Designing a nanobody against a lizard intestinal fatty acid-binding protein

The target is intestinal fatty acid-binding protein from Lacertinae: MAFDGTWKVEKSENYEKFMEAMGINLVKRKLGAHDNLKIIIQQDGNKFTIKESSNFRTIEIVFNLKENFDYSLADGTELHGNWDLKGSQLVGTFNRKDNGKELKALREIEGDEMIQTYVYEGVTAKRIFKRG

The starting binder is a 118-residue nanobody (VHH): QVQLQESGGGLVQAGGSLRLSCAASGSSISIDAMGWYRQAPGKEREFVAAISRNGYAVYADSVKGRFTISRDNAKNTVYLQMNSLKPEDTAVYYCAVSLNIFSNDAYWGQGTQVTVSS

This is the structural model for those sequences.
């Protein structure tokens, strides 16, 4: 499946401003900006198994497309929402449990890169992963 | 409620060394991230270094190779070893901490003066 494999973050765009918009404190933002995030994706039909390894912690999440689940960001922000596969793109629609505000996520494959986009309160950030 | 106390500042000749300490007291069971910022006269406060609970450290480009951040989790204390000091390192140095991974609050110390003479 197109997203299957090991992905390592290569660079990030506007990520510190995104974290600031999310309300993440300046100490955590500096640590997060230099994080060595690795994700391992396995898709079996509608089921995704994703292992996320970062400088903060390692977690494993399992979800089915279009089915809501709970997900914590690396800073501890609690989300409720789902991923859906729309064409060749994974589209994530989540709401924060603490304030109800929407976080949009997008994952798409371009060559040997996976581009992850986040949008929150008008602030857009990208994280660009390479296969590793 | 968290109280932060910096120490170890002072006057030092260029090329010299200082070690700053910041002890957190009254803290809960979970101080997640700790760091150092500095503010020179007439300038904005700027990032120096930060360290995670498990020891992962990041540094501002201007101090890489000269400064080393470390922490003692049992004492809730963060340290900044400053070597090869330059006059441009002159500033008030502030320690900052972030509580547990579910809190986005940050707490600041009162600052300690570092003065590097040429």
């Amino acid at each position: 499946m197109a997203f299957d494999g090991t992905w390592k973050v290569e660079k990030s765009e506007n990520y510190e401003k995104f974290m600031e918009a999310m309300g993440i404190n300046l100490v955590k933002r500096k640590l997060g900006a230099h994080d060595n995030l690795k994700i391992i994706i396995q898709q079996d039909g509608n089921k995704f198994t994703i292992k996320e390894s970062s400088n903060f912690r390692t977690i494993e999440i399992v979800f089915n497309l279009k089915e809501n689940f709970d997900y914590s960001l690396a800073d501890g922000t609690e989300l409720h929402g789902n991923w859906d596969l729309k064409g060749s793109q994974l589209v994530g629609t989540f709401n924060r449990k603490d304030n109800g505000k929407e976080l949009k996520a997008l994952r798409e494959i371009e060559g040997d890169e996976m581009i992850q986009t986040y949008v929150y309160e008008g602030v857009t950030a990208k994280r660009i992963f390479k296969r590793g | 409620q968290v109280q932060l106390q910096e120490s170890g500042g002072g006057l030092v000749q260029a090329g010299g060394s200082l070690r700053l300490s910041c002890a957190a007291s009254g803290s809960s069971i979970s101080i997640d991230a700790m760091g150092w910022y500095r503010q020179a006269p007439g300038k904005e406060r700027e990032f120096v270094a930060a360290i995670s609970r498990n020891g992962y450290a990041v540094y501002a480009d201007s101090v890489k190779g000269r400064f080393t951040i470390s922490r003692d989790n049992a004492k809730n204390t963060v340290y900044l070893q400053m070597n090869s000091l330059k006059p441009e390192d002159t500033a008030v140095y502030y320690c900052a901490v972030s509580l547990n991974i579910f809190s986005n609050d940050a707490y600041w110390g009162q600052g300690t003066q570092v003065t590097v003479s040429s």

The site centres on a largely helical stretch of the target, from Gly23 to His34, and a nearby loop carrying Asn55. Target Leu26 and Leu31 offer nonpolar surface, while Asn25 and Lys28 offer hydrogen bonds. The starting nanobody covers Leu31 with CDR2, meets Asn25 and Lys28 with CDR3, and rests framework aromatics against target Leu26 and Lys30. Numbering runs sequentially along each chain and follows no antibody scheme. All structures and changes in binding here come from computation, not measurement.

Round 1. The swap is glycine 35 to serine in the binder's CDR1, where the glycine only grazes target Val27. Predicted affinity falls, and the starting design remains the incumbent, the best design so far. The variant cannot be placed reliably on the target. One possibility is that this spot has too little room for even a small polar side chain.

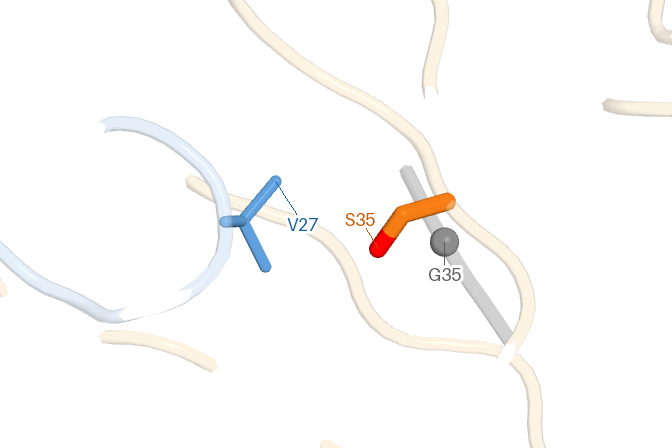
Glycine 35 to serine beside target Val27, with the old residue in gray, the new one in orange and the target in blue. Each close-up shows one of several predicted models, with close polar atoms joined by dashes; the text counts only contacts that most of the models share.

Round 2. In CDR3, serine 98 goes to glutamate. The serine hydrogen bonds to target Asn25 and lies against Lys28. This variant comes out behind in the prediction. Glutamate touches target Asn25, Val27 and Lys28 and hydrogen bonds to the backbone from Leu26 to Lys28, but binder Ile101, Asn104 and Ala106 all lose contacts. The longer, charged side chain probably makes its own bonds at the expense of the rest of the loop.

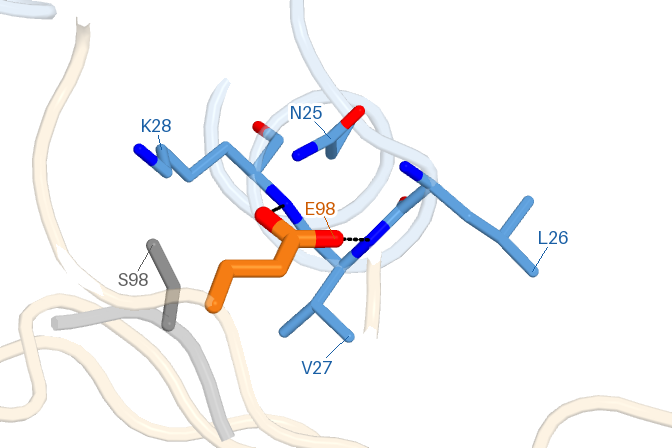
Serine 98 to glutamate, with target Asn25, Leu26, Val27 and Lys28.

Round 3. Changing asparagine 54 to aspartate alters a CDR2 residue that hydrogen bonds to the backbone of target Asn55. Computed binding is about the same, so the incumbent stays. Aspartate loses that bond and only brushes target Phe56, while binder Ile101 picks up contact with target Asp75. Either the bond is worth little or the new contact offsets it.

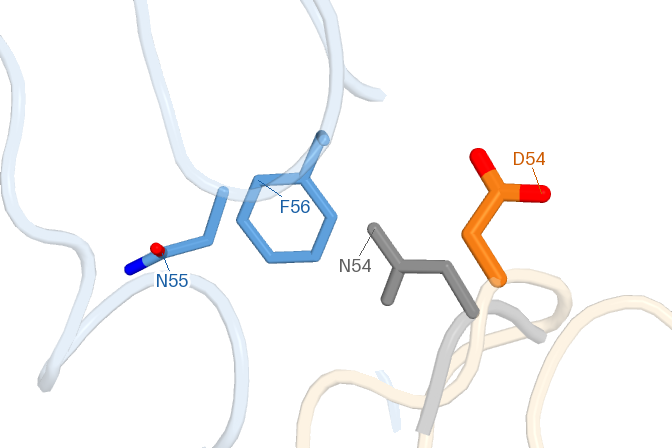
Asparagine 54 to aspartate, near target Asn55 and Phe56.

Round 4. Three swaps come together: alanine 50 to lysine and tyrosine 56 to glutamate in CDR2, and phenylalanine 102 to tyrosine in CDR3. Ala50 and Tyr56 both lie against target Leu31, and Tyr56 also hydrogen bonds to target Asn55 and the backbone of His34. Phe102 skims target Lys28, Gly76 and Glu78. Predicted affinity falls sharply, and no dependable binding pose emerges. Placing charges against a leucine is a plausible cause, though the swaps cannot be judged separately.

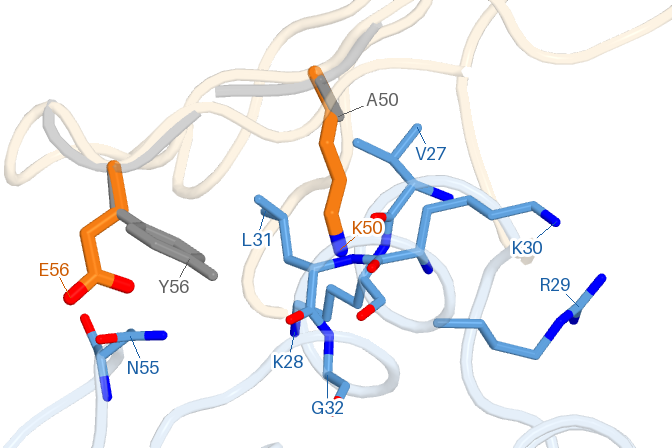
Tyrosine 56 to glutamate and alanine 50 to lysine, overlaid on the earlier pose, with target Val27 through Gly32 and Asn55.

Round 5. The swap is leucine 99 to valine, at a CDR3 position with only marginal contact to target Lys28. The prediction comes out about level, and leucine is kept. Valine makes no consistent contact with the target, which suggests that this side chain contributes little to the interface.

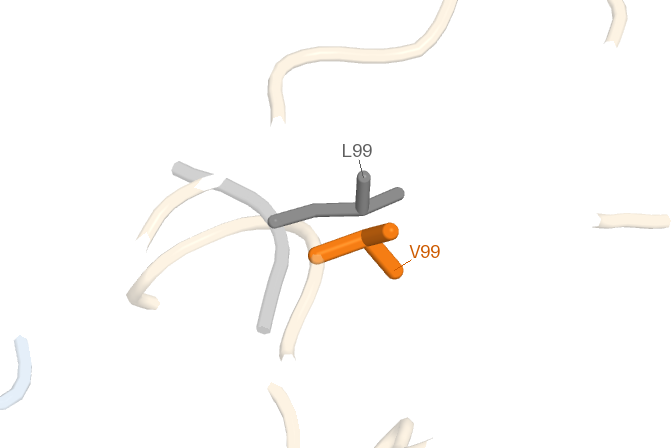
Leucine 99 to valine, with no target residue near enough to draw.

Round 6. Alanine 50 to asparagine changes the small CDR2 residue resting on target Leu31. Predicted affinity holds about steady, and alanine stays. Asparagine hydrogen bonds to the backbone of target Val27, and binder Tyr37, Phe47 and Ser98 gain packing, but binder Tyr37 and Tyr56 lose their hydrogen bonds to the target. The gains and losses appear to cancel.

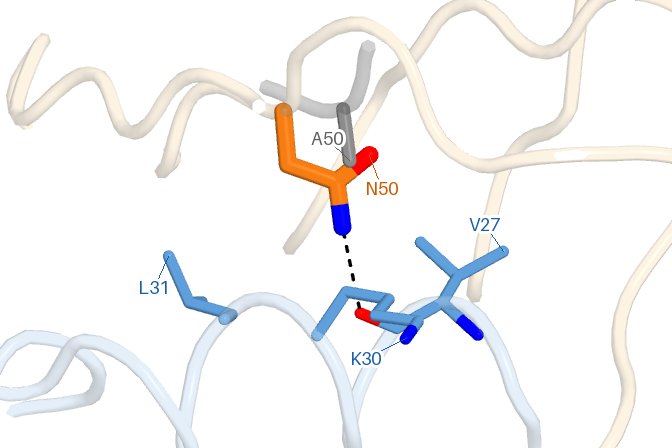
Alanine 50 to asparagine, with target Val27, Lys30 and Leu31.

Round 7. Next door, isoleucine 51 goes to proline. The isoleucine hardly reaches target Leu31. Computed binding goes down, and the variant's placement is uncertain. Proline removes a backbone hydrogen bond donor and restricts the chain, so it may distort the strand that supports CDR2.

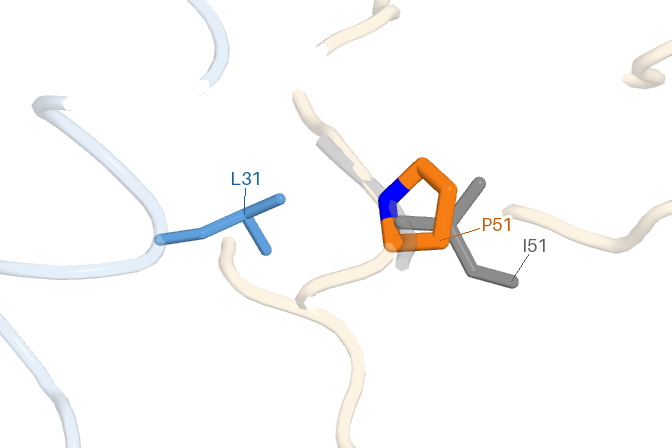
Isoleucine 51 to proline, overlaid on the earlier pose beside target Leu31.

Round 8. Serine 52 to threonine adds a methyl group to a CDR2 residue in faint contact with target Leu31. The variant comes out behind in the prediction. Threonine actually sits more closely against target Leu31 and also reaches target Phe56, so the contacts do not explain the loss.

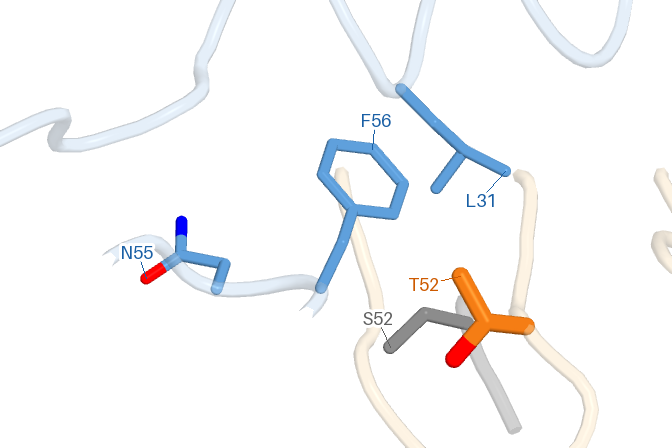
Serine 52 to threonine, with target Leu31, Asn55 and Phe56.

Round 9. This round combines alanine 33 to phenylalanine, alanine 50 to tyrosine and asparagine 104 to threonine, one in each CDR. Ala33 grazes target Val27 and Leu31, Ala50 rests on Leu31, and Asn104 touches target Gly23 while its backbone bonds to Asn25. Computed binding drops a long way, with no convincing pose. Two large rings replacing methyl groups may crowd the target helix, although the threonine could also contribute.

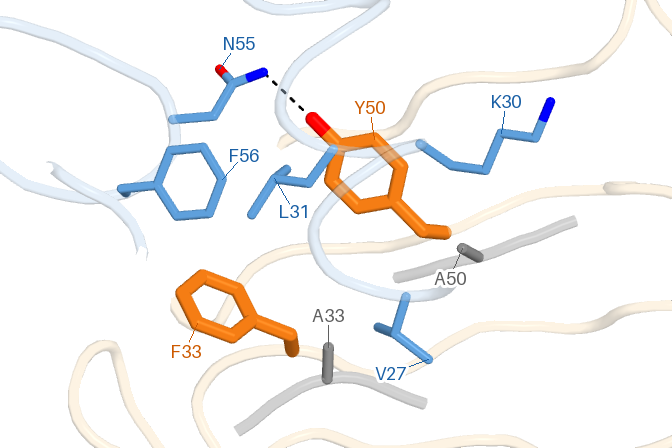
Alanine 33 to phenylalanine and alanine 50 to tyrosine, with target Val27, Lys30, Leu31, Asn55 and Phe56.

Round 10. Tyrosine 56 to phenylalanine removes the hydroxyl from a CDR2 ring. The tyrosine lies against target Leu31 and Asn55 and hydrogen bonds to Asn55 and the His34 backbone. Predicted affinity rises, and this becomes the incumbent. The hydrogen bonds are gone, but the ring now nestles among target Leu31, His34, Asp35, Asn55 and Phe56. Broader packing likely outweighs the bonds of a hydroxyl that had to shed water to make them.

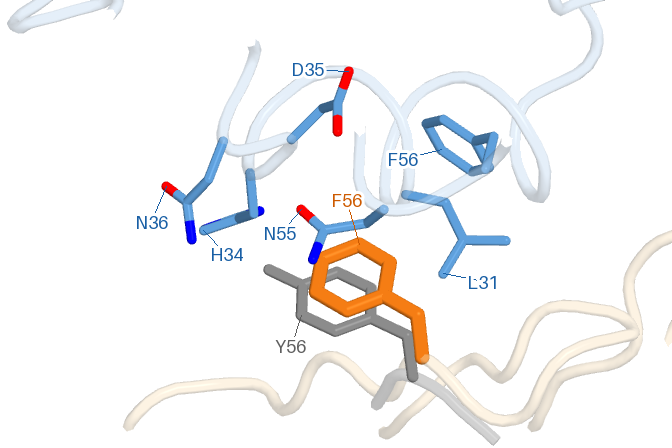
Binder tyrosine 56 to phenylalanine, among target Leu31, His34, Asp35, Asn36, Asn55 and Phe56.

Round 11. The swaps are phenylalanine 56 to tyrosine, serine 98 to glutamine and aspartate 105 to serine. Binder Phe56 has the contacts just described, Ser98 meets target Asn25 and Lys28, and Asp105 in CDR3 just reaches Asn25. The combination comes out far behind in the prediction and has no reliable pose. Tyrosine 56 was compatible with a defined interface in the starting design, so the reversal alone probably does not account for this. A longer residue at 98 may again disturb CDR3.

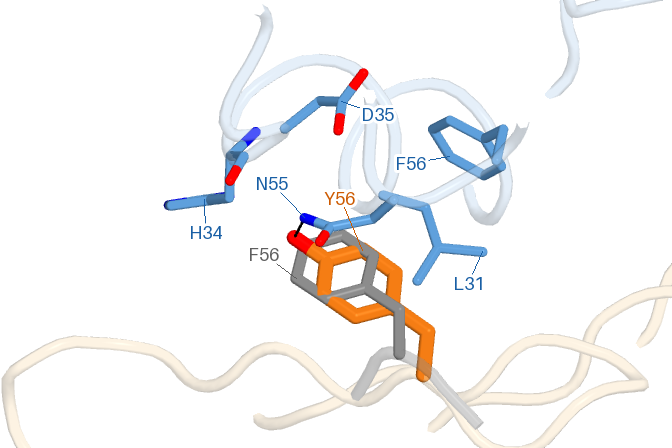
Binder phenylalanine 56 to tyrosine, with target Leu31, His34, Asp35, Asn55 and Phe56.

Round 12. Alanine 50 to asparagine and asparagine 54 to aspartate return, joined by aspartate 105 to proline. The old residues respectively touch target Leu31, bond to the Asn55 backbone and brush Asn25. Predicted affinity falls steeply, and the complex is poorly defined. The first two swaps were each neutral in the starting design, which casts suspicion on proline constraining CDR3. They might also be less tolerable together, or beside binder Phe56.

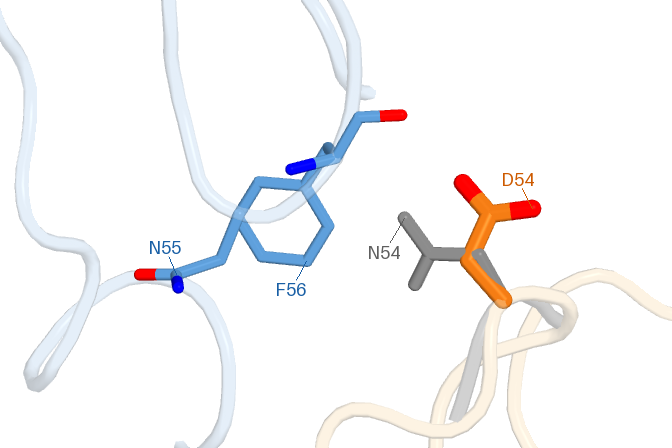
Asparagine 54 to aspartate, overlaid on the earlier pose with target Asn55 and Phe56.

Round 13. Here the swaps are aspartate 32 to tyrosine, glycine 35 to threonine and aspartate 105 to tyrosine. In the incumbent, Asp32 of CDR1 forms a salt bridge with target Lys28, while Gly35 and Asp105 lightly touch target Val27 and Asn25 respectively. Computed binding goes down heavily, leaving no trustworthy pose. Losing the charge pair could matter, as could adding a side chain at 35, as in round 1, but neither is isolated here.

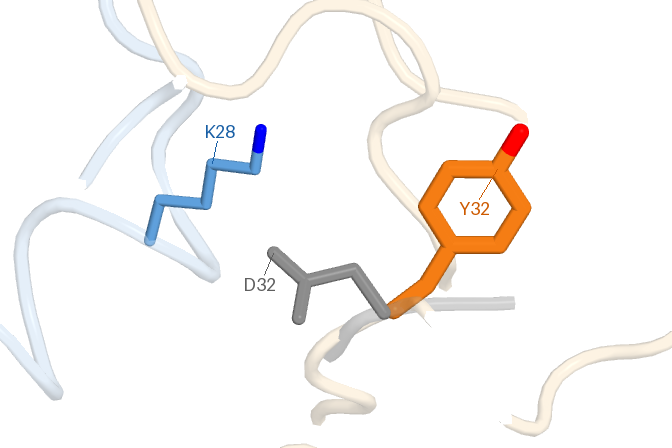
Aspartate 32 to tyrosine, overlaid on the earlier pose next to target Lys28.

Round 14. Alanine 106 to leucine enlarges a CDR3 side chain that sits against target Asn25. It comes out ahead in the prediction and joins Phe56 in the incumbent. Leucine keeps the Asn25 contact and extends to target Val27, and binder Asn104 gains a hydrogen bond to the Asn25 backbone. Binder Asp32, Tyr37 and Ser98 lose some packing, but covering the nonpolar valine plausibly more than repays that.

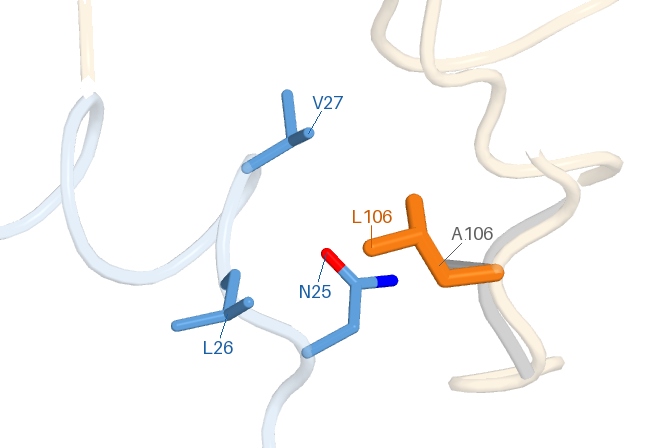
Alanine 106 to leucine, with target Asn25, Leu26 and Val27.

Round 15. At the same position, leucine 106 goes to tyrosine, replacing the side chain that spans target Asn25 and Val27. Predicted affinity falls, so leucine stays. Tyrosine contacts target Asn25 and Leu26 but leaves Val27, and binder Asn104 loses hydrogen bonds to target Asp75 and the Asn25 backbone. Binder Tyr37, Ser98 and Ile101 gain packing, apparently too little to compensate. Fit against Val27 seems to matter more than bulk.

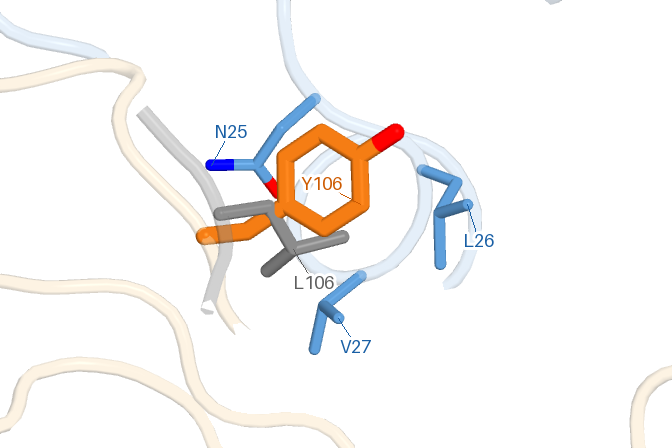
Leucine 106 to tyrosine, with target Asn25, Leu26 and Val27.

Round 16. Alanine 33 to proline, serine 52 to histidine and phenylalanine 102 to proline arrive together. In the incumbent, Ala33 skims target Val27, Lys28 and Leu31, Ser52 lies against target Phe56, and Phe102 grazes target Gly76 and Glu78. Computed binding goes up, and all three are carried forward. Pro33 now presses against Val27, Lys28 and Leu31, His52 keeps the contact with target Phe56, and Pro102 rests on target Gly76 and Thr77. The backbones of binder Asn104 and Asp105 gain hydrogen bonds to target Gly23 and Asn25. In exchange, the binder loses the Asp32 salt bridge, the Tyr37 bond to target Leu26, and its Phe56 contact with target Asp35. The prolines may add packing while stiffening their loops, but no single swap can take the credit.

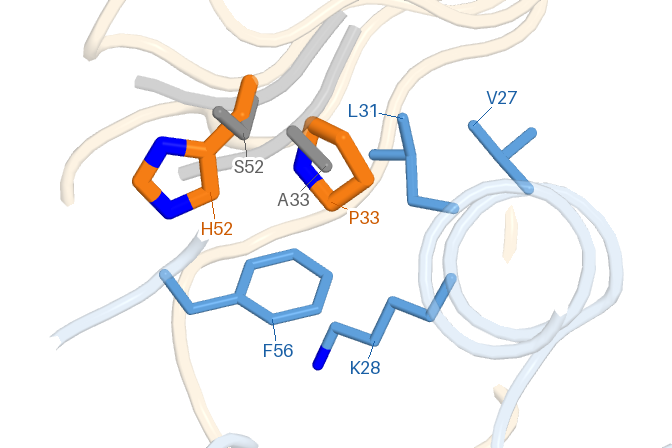
Alanine 33 to proline and serine 52 to histidine, with target Val27, Lys28, Leu31 and Phe56.

Round 17. Proline 102 to tyrosine replaces the CDR3 residue lying on target Gly76 and Thr77. Predicted affinity is essentially unchanged, and the incumbent keeps proline. Tyrosine touches only Gly76, binder Tyr37 regains its bond to target Leu26, and the CDR3 hydrogen bonds reshuffle. Position 102 looks tolerant, which suggests that its proline is not essential to the previous gain.

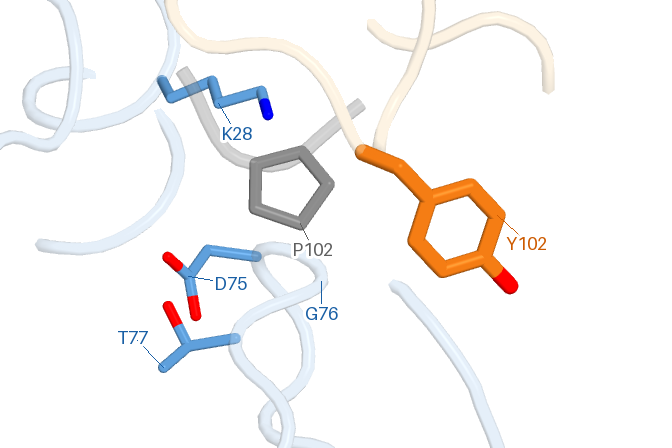
Proline 102 to tyrosine, with target Lys28, Asp75, Gly76 and Thr77.

The best design overall is the one from round 16: QVQLQESGGGLVQAGGSLRLSCAASGSSISIDPMGWYRQAPGKEREFVAAIHRNGFAVYADSVKGRFTISRDNAKNTVYLQMNSLKPEDTAVYYCAVSLNIPSNDLYWGQGTQVTVSS

It differs from the start by Pro33, His52, Phe56, Pro102 and Leu106. It comes out far ahead of the starting nanobody in the prediction, and its interface is modelled with confidence.

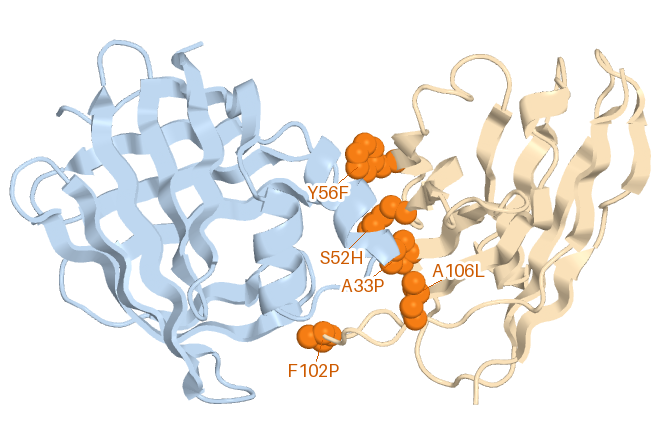
The final complex, with the target in pale blue, the binder in pale orange and the side chains that differ from the start as orange spheres.

For this target, the predictions favor close nonpolar packing around the helix. On the binder, that means phenylalanine over tyrosine at 56, between target Leu31, His34 and the Asn55 loop, and leucine over alanine or tyrosine at 106, reaching target Val27. Each is supported by a single swap. Binder Pro33, His52 and Pro102 are favored as a set, although tyrosine serves about as well at 102.

The rest of the modelled interface rests on binder Ala50 and Val58 at target Leu31, framework Tyr37 and Phe47 at target Leu26 and Lys30, and CDR3 backbone hydrogen bonds to target Gly23, Asn25 and Lys28. Small, polar serine is preferred at binder position 98, while 54 and 99 accept conservative swaps.

The predictions argue for keeping binder Gly35 and avoiding proline at 51, threonine at 52 and glutamate at 98. Charges facing target Leu31, large rings at binder positions 33 and 50, and replacements for Asp105 also look risky, though they appear only in combinations. Extra contacts at one residue can still leave predicted binding lower, so judge each swap by what happens across the whole interface.